The target is a carboxypeptidase regulatory-like domain-containing protein from Flavobacteriaceae.

Target sequence: MKYLIVFALILLTQCESDNQVICTEQFVYGLNVIVKDAETAEIITDNISVVARDGNYEEELMNIEGFDAFIGAGERPGDYIIEVSSTAYQMFTSELIQVDADECHVIPQVVDIELIPN

Starting nanobody, numbered sequentially along the chain: QVQLVESGGSLVQPGGSLRLSCAASGRTDDIFMVGWFRQAPGKEREFVAAIIWSAGITNYADSAKGRFTLSRDNTKNTVYLQMNSLKPDDTAVYYCAATESPLPTTKPEDFDYWGQGTQVTVSS

This is the structural model for those sequences.
């Protein structure tokens, strides 16, 4: 009985002191998408809809004026399909994009998408 | 809790090049985005370039595209702004700034930490 208590105390001490993971407060977007015209290589941010799906989960990715990328999947791991639609370009559907996480944060994925003009 | 120190500002001739550095110290793992801004005399501080820290995605003001390159050295917590083809209109104090807020922005008021600035002068 004493050895079981000592063993448990040692494990608890090692877990708290040696193996404790300290996570930053950094917020990480799992999807970071740059969309370009396939012919001109110009970045497209206007008049397109960029949607990410993970099964029943659906998120329209955010683009802030003056910034080139569409972002989302904030701290949300998953297996995503990205769909891009517009009136000026052919619809685009990505292959599966896996967003993994470590103990603290998602691992960001940078995705380059080229759209073919209509 | 993040300290930023810029360096590398100098006097250069038109068409010249200059490399600015921004060394970050303190709790740099909490940074979401680092940006470079500049302020010429009598003007408001304006956006030059930014990088999303975790993803390495860069964005540039129109005045910087094709001439300036922003990069990060993850091992040194340092951001570099390589400025090529400098023009007199690029004369300004250049500031490094950082935000922990998770929304991409180009607005100076959205950045939480600021360096002291480094003077770049391009002779006309």
């Amino acid at each position: 009985m004493k050895y079981l208590i000592v063993f448990a105390l040692i494990l608890l001490t090692q877990c708290e002191s040696d193996n404790q993971v300290i996570c930053t407060e950094q917020f990480v977007y799992g999807l970071n998408v740059i969309v370009k015209d396939a012919e001109t290589a110009e970045i497209i941010t206007d008049n397109i809809s960029v949607v990410a799906r993970d099964g029943n989960y659906e998120e329209e990715l955010m683009n802030i004026e003056g910034f080139d990328a569409f972002i989302g999947a904030g701290e949300r791991p998953g297996d995503y399909i990205i769909e891009v639609s517009s009136t000026a370009y052919q619809m685009f559907t990505s292959e599966l994009i896996q967003v993994d996480a470590d103990e603290c944060h998602v691992i960001p994925q940078v995705v380059d998408i080229e759209l073919i003009p209509n | 809790q993040v300290q930023l120190v810029e360096s590398g500002g100098s006097l250069v001739q038109p068409g010249g090049s200059l490399r600015l550095s921004c060394a970050a110290s303190g709790r740099t793992d909490d940074i979401f985005m680092v940006g470079w801004f500049r302020q010429a005399p009598g003007k408001e501080r304006e956006f030059v370039a930014a990088i999303i820290w975790s993803a390495g995605i860069t964005n540039y003001a129109d005045s910087a595209k094709g001439r300036f390159t922003l990069s990060r050295d993850n091992t040194k917590n340092t951001v570099y702004l390589q400025m090529n083809s400098l023009k007199p209109d690029d004369t300004a104090v250049y500031y490094c700034a950082a935000t922990e807020s998770p929304l991409p922005t180009t607005k100076p008021e959205d950045f939480d930490y600021w360096g002291q600035g480094t003077q770049v002068t391009v002779s006309s």

All structures and binding effects described here are computed predictions, and none has been measured.

The first round tries P104M in the binder's CDR3, and predicted affinity is much lower. Pro104 rests against a hydrophobic patch formed by the target's Ile64, Phe67 and Ile71, whereas the methionine variant cannot be placed reliably on the target. Hydrophobicity alone is apparently not enough here, and a long, flexible chain may be a poor replacement for the compact ring. The starting design remains the current lead.

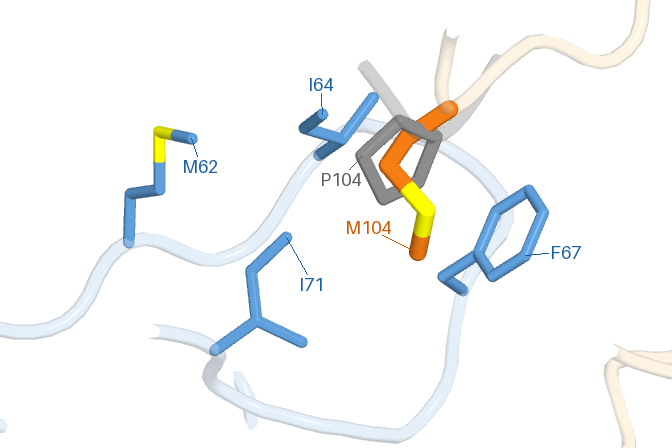
P104M, with the old side chain in gray, the new one in orange, and target residues Met62, Ile64, Phe67 and Ile71 in blue. Here and below, any dashes link polar atoms that lie close in one sampled model; the text follows the consensus of the predictions, so the two can differ.

F32L, in CDR1, has a negative predicted effect. The binder's Phe32 lies against target Tyr29, and with leucine the model no longer settles on a binding mode. The flat ring probably gives the tyrosine a better surface than a branched aliphatic group can, and Phe32 is kept.

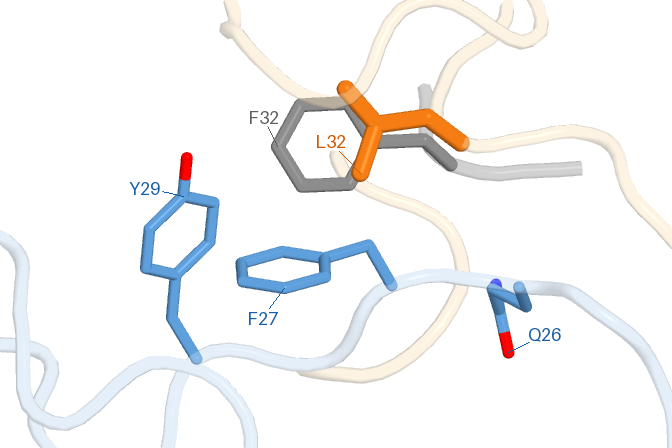
F32L beside target Gln26, Phe27 and Tyr29.

With D29S, also in CDR1, predicted affinity is essentially unchanged. Asp29 only grazes target Thr24 and Gln26. Serine sits more closely against Thr24, and binder Ala55 picks up a contact with target Asn32, but these contacts and the loss of a charge bring no net benefit. The substitution is not retained.

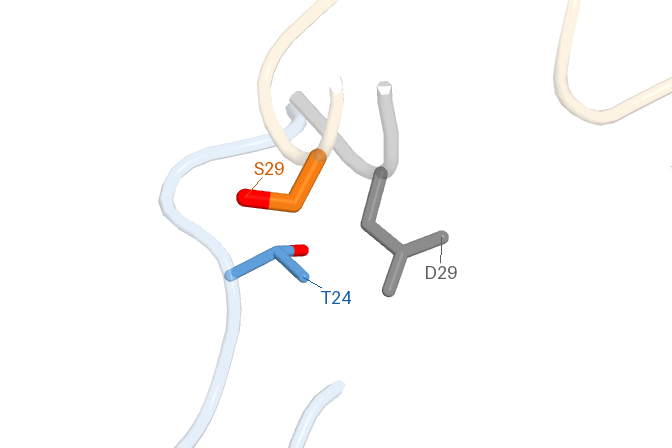
D29S next to target Thr24.

I57L in CDR2 leaves predicted affinity about where it was. Ile57 contacts target Asn32 and Ala69; leucine keeps Ala69 and exchanges Asn32 for Ile34. A salt bridge also appears between binder Lys65 and target Asp68, without an overall gain. The two isomers seem to cover this surface about equally well, and isoleucine stays.

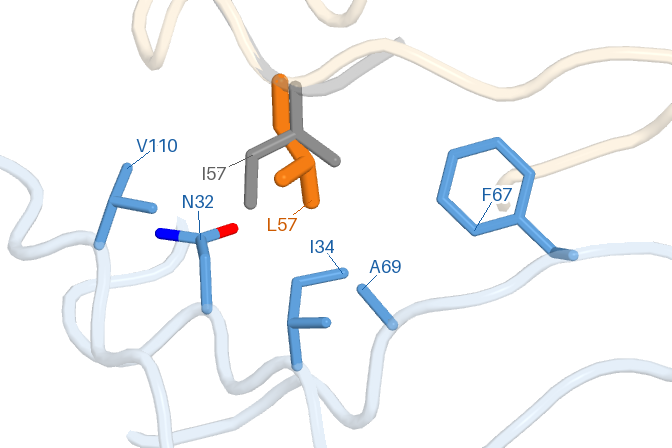
I57L among target Asn32, Ile34, Phe67, Ala69 and Val110.

Back in CDR3, the predicted effect of P104Y is strongly negative. Proline's fit against target Ile64, Phe67 and Ile71 gives way to a complex too uncertain to interpret. A large ring with a polar hydroxyl may be hard to accommodate on this patch, and the variant is dropped.

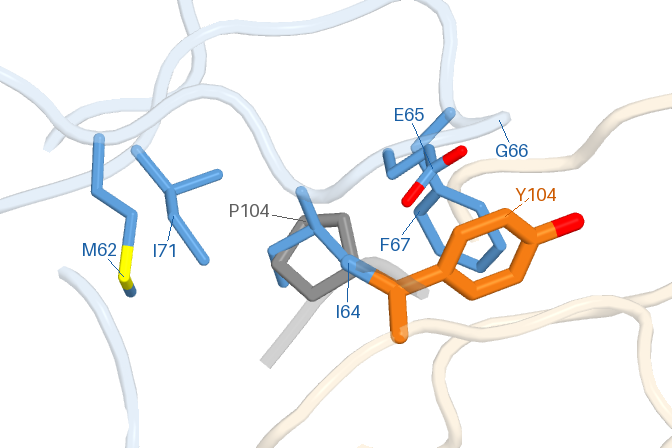
P104Y with target Met62, Ile64, Glu65, Gly66, Phe67 and Ile71.

Two residues along, T106P lowers predicted affinity. Thr106 makes only glancing contact with target Gly66, yet the proline variant has no dependable docked arrangement. With so little direct contact to lose, the likelier cause is the backbone: proline removes an amide hydrogen and restricts the shapes CDR3 can take. The current lead is unchanged.

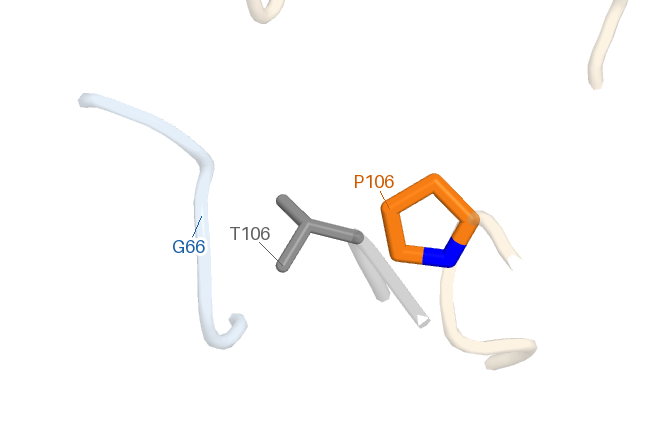
T106P near target Gly66.

P104L comes out roughly neutral in predicted affinity. Leucine covers the same target residues as proline, Ile64, Phe67 and Ile71. Around it, binder Thr106 gains contact with Phe67 as binder Ile52 loses it, and binder Ala55 meets target Asn32. The proline ring is therefore not indispensable, but with no advantage to leucine, Pro104 is kept.

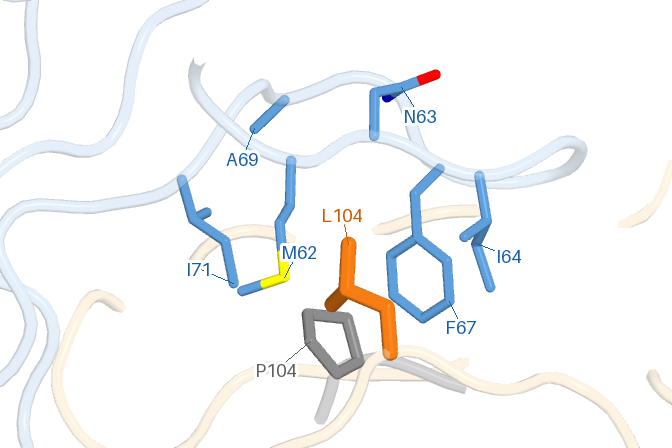
P104L with target residues including Ile64, Phe67 and Ile71.

The next round, D29E, makes no appreciable difference to predicted affinity. The longer glutamate lies against target Thr24, which aspartate only brushes. Since serine gave the same contact and the same result, neither charge nor side-chain packing seems to count for much here. Glutamate is not taken forward.

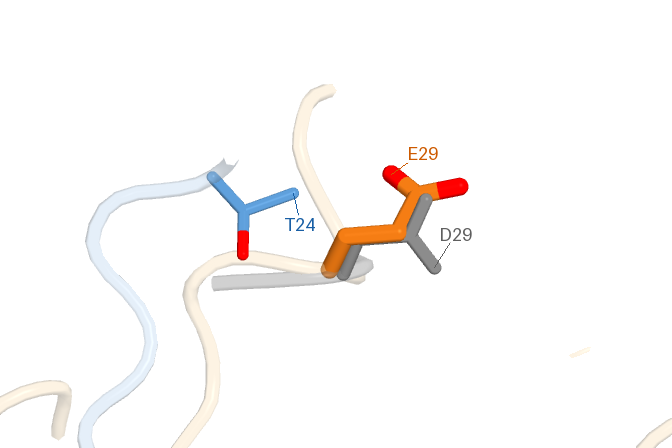
D29E alongside target Thr24.

With D29G, predicted affinity is higher. In place of aspartate's marginal contacts, the backbone of Gly29 forms a hydrogen bond to target Thr24. Binder Ala55 also gains target Asn32, while binder Ile57 loses target Ala69. The Ala55 contact has already appeared in neutral variants, so the better explanation is probably that glycine lets the main chain reach a hydrogen-bonding geometry less accessible to aspartate, serine or glutamate. This design becomes the current lead.

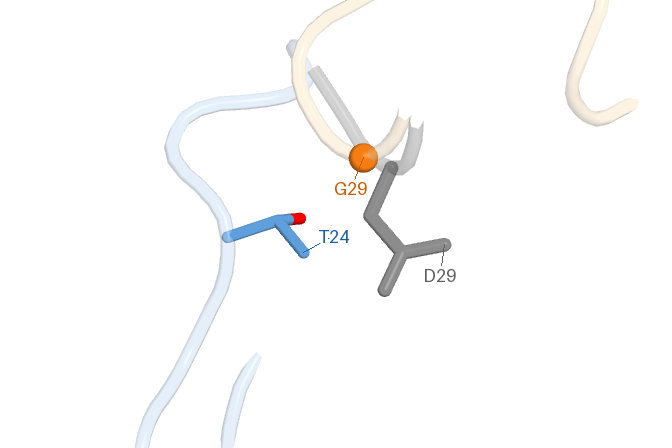
D29G and target Thr24.

On that background, P104I gives much lower predicted affinity and is discarded. Pro104 now rests on target Phe67 and Ile71, and the isoleucine variant yields no trustworthy complex. Leucine, of the same size, was tolerated in the starting design, which suggests that shape matters: branching right next to the backbone may crowd the loop or the patch.

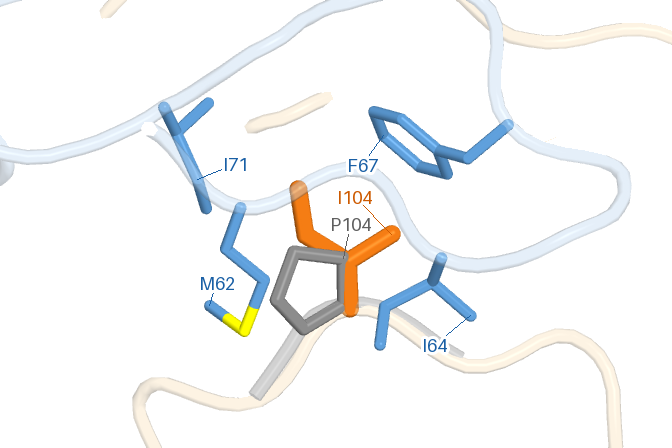
P104I laid onto the earlier design's pose, with target Met62, Ile64, Phe67 and Ile71.

The pair G29Q/P104F has a large negative predicted effect. It replaces both the glycine that bonds to target Thr24 and the proline on target Phe67 and Ile71, leaving the binder's position unresolved. The earlier tyrosine result makes an aromatic ring at 104 suspect, but losing glycine could contribute too. Neither substitution is kept.

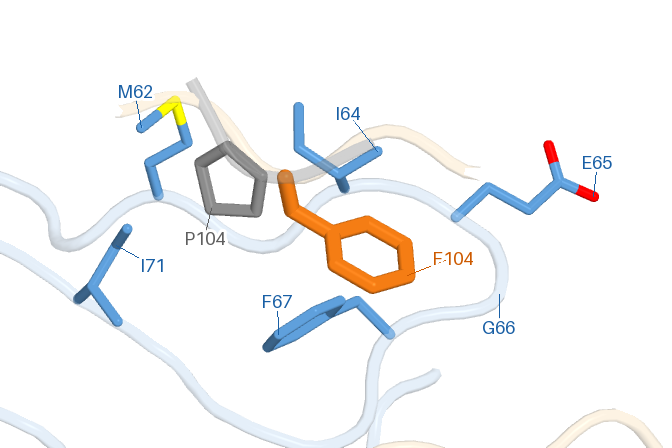
P104F superposed on the earlier design's pose, with target residues including Ile64, Phe67 and Ile71.

For W53M in CDR2, the predicted effect is positive. Tryptophan and methionine both merely skim target Gln26, and no contacts are gained or lost elsewhere, so the contacts do not explain the improvement. Met53 joins Gly29 in the current lead.

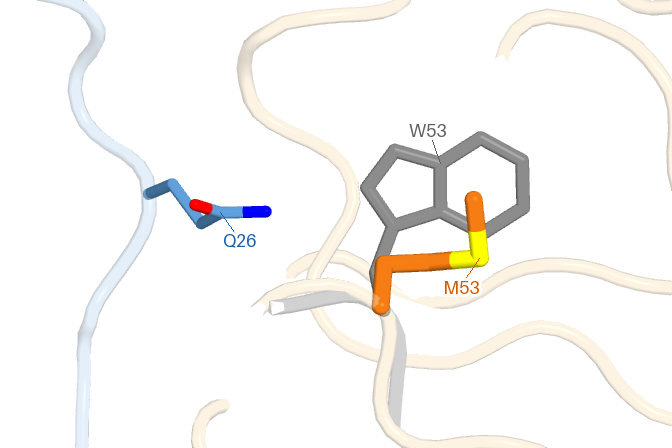
W53M near target Gln26.

Predicted affinity is far lower for P104Y/T105D, which is set aside. In the current lead, Pro104 contacts target Phe67 and Ile71, while Thr105 has no persistent partner. The double variant cannot be docked with confidence. Tyrosine alone was already strongly unfavorable, so this says little about aspartate beyond its failure to compensate.

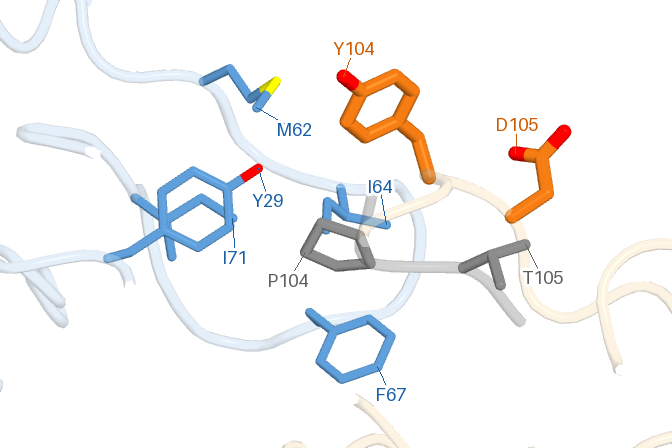
P104Y/T105D with target Tyr29, Met62, Ile64, Phe67 and Ile71.

M33E, in CDR1, raises predicted affinity and is carried forward. Glutamate lies against target Phe67 as methionine did, presumably through its methylene groups. The surroundings shift: binder Ala50 also reaches Phe67, and binder Ile57 adds target Asp68 and Ala69. Meanwhile binder Asn59 loses its hydrogen bond to the backbone of target Gly66, and binder Leu103 leaves target Met62. Since the new charge forms no salt bridge to the target, the benefit may come from CDR2 seating more closely around the Phe67 loop.

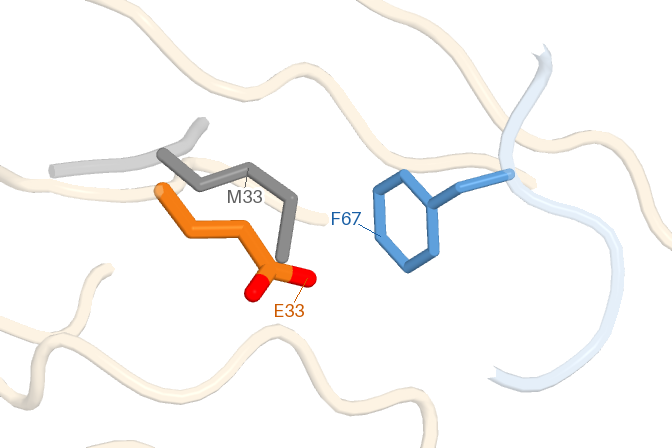
M33E beside target Phe67.

The combination I57W/P102M sends predicted affinity sharply lower. Binder Ile57 by now touches target Asn32, Ile34, Phe67, Asp68 and Ala69, while binder Pro102 lies on target Phe27 and hydrogen-bonds through its backbone to target Tyr29. No convincing complex emerges with both replaced. Tryptophan may be too bulky for so enclosed a site, though its effect cannot be separated from methionine's. The current lead stands.

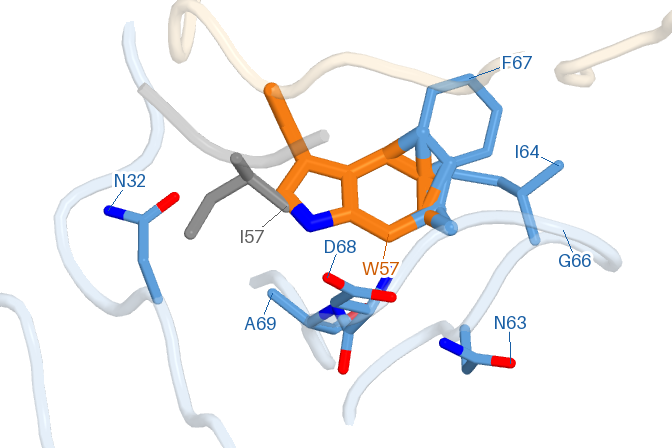
I57W with target residues including Asn32, Phe67, Asp68 and Ala69.

E100L/P102R, both in CDR3, has a positive predicted effect. Neither glutamate nor leucine at 100 makes lasting contact with the target, and Arg102 preserves proline's packing against target Phe27 and its backbone hydrogen bond to target Tyr29. The new interactions are salt bridges elsewhere, from binder Arg27 to target Glu25 and from binder Lys107 to target Glu65. Removing an acid and adding a base plausibly suits this acidic target, but neither substitution can be credited alone. Both enter the current lead.

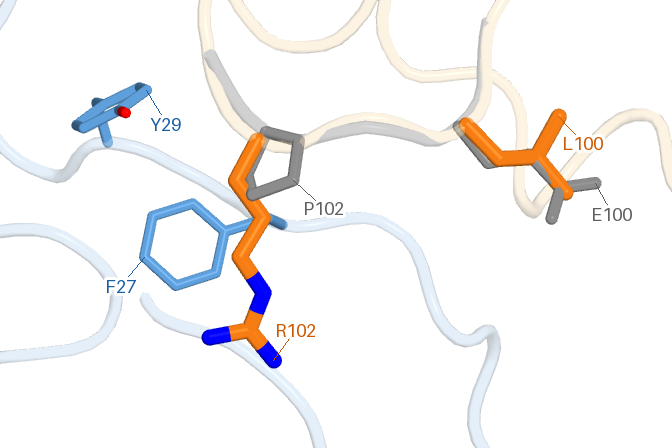
E100L/P102R with target Phe27 and Tyr29.

In CDR2, A55Q makes predicted affinity much lower. Ala55 simply touches target Asn32. Glutamine hydrogen-bonds to Asn32 and to the backbone of target Tyr29 and packs against both, while binder Ser54 and Leu103 gain target Gln26 and Met62, respectively. However, binder Glu33 and Ala50 come away from target Phe67, and binder Ile57 from target Ile34. The longer side chain may buy its polar contacts by levering the binder off more valuable hydrophobic ones. Alanine stays.

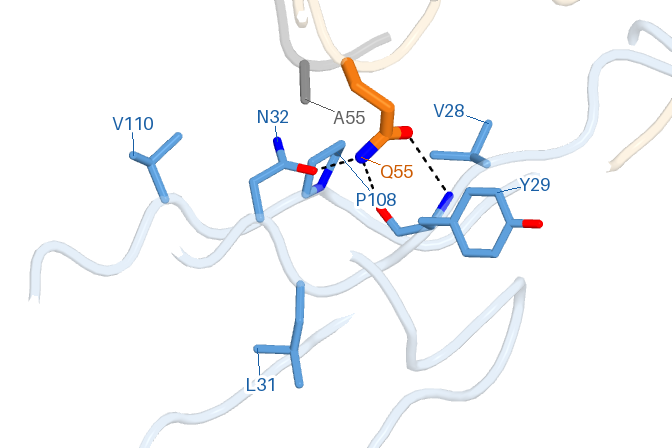
A55Q among target Val28, Tyr29, Leu31, Asn32, Pro108 and Val110.

T106I leaves predicted affinity about the same and is not adopted. Binder Thr106 now hydrogen-bonds to target Glu65; isoleucine packs against that glutamate instead, and the salt bridge from binder Lys107 is lost. The new packing may offset the lost polar interactions, or they may contribute little in competition with water.

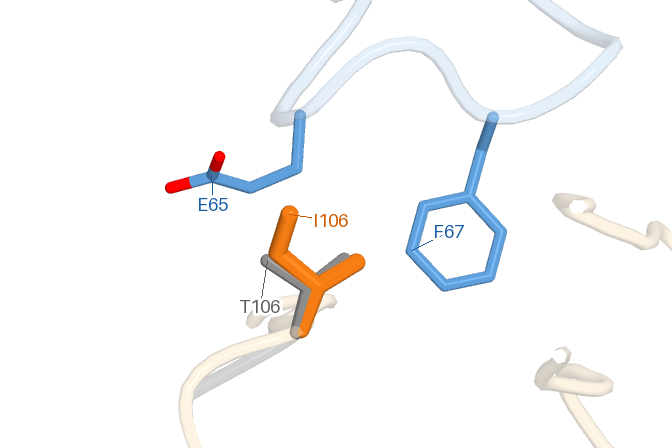
T106I beside target Glu65 and Phe67.

The best design carries D29G/M33E/W53M/E100L/P102R. Its predicted affinity is much higher than that of the starting nanobody, and its interface is modelled with confidence.

Final sequence: QVQLVESGGSLVQPGGSLRLSCAASGRTGDIFEVGWFRQAPGKEREFVAAIIMSAGITNYADSAKGRFTLSRDNTKNTVYLQMNSLKPDDTAVYYCAATLSRLPTTKPEDFDYWGQGTQVTVSS

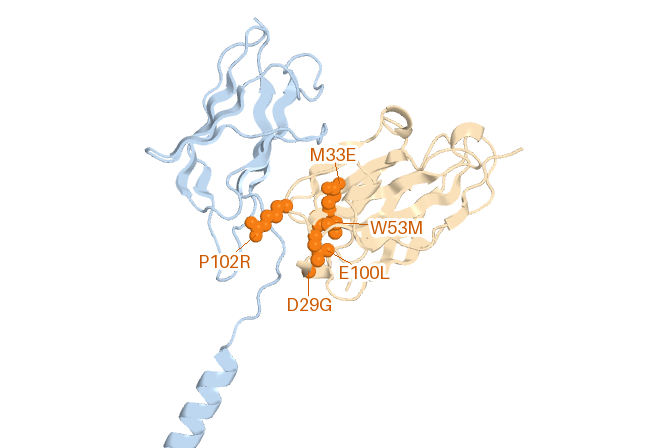
The final complex, with the target in pale blue, the binder in pale orange, and side chains that differ from the start as orange spheres.

Taken together, the predictions favor a binder that closely surrounds target Phe67, here with Glu33, Ala50, Ile52, Ile57, Asn59 and Pro104. Binder position 104, which also covers target Ile64 and Ile71, is particularly selective: proline or leucine fits, whereas methionine, isoleucine and tyrosine are strongly disfavored, as is the pair containing phenylalanine. In CDR2, isoleucine or leucine serves at 57, methionine is preferred to tryptophan at 53, and a small alanine does far better than glutamine at 55.

Along the target's Thr24 to Tyr29 stretch, the predictions favor backbone hydrogen bonds from binder positions 29, 31 and 102, with glycine at 29 and an aromatic ring at 32. Leu100 and Arg102 are favored as a pair, accompanied by salt bridges to target Glu25 and Glu65, although the gain with binder Glu33 shows that more positive charge is no general rule. Binder position 106 accepts threonine or isoleucine, but proline is best avoided there, as is any substitution that adds hydrogen bonds at the expense of the packing around target Phe67.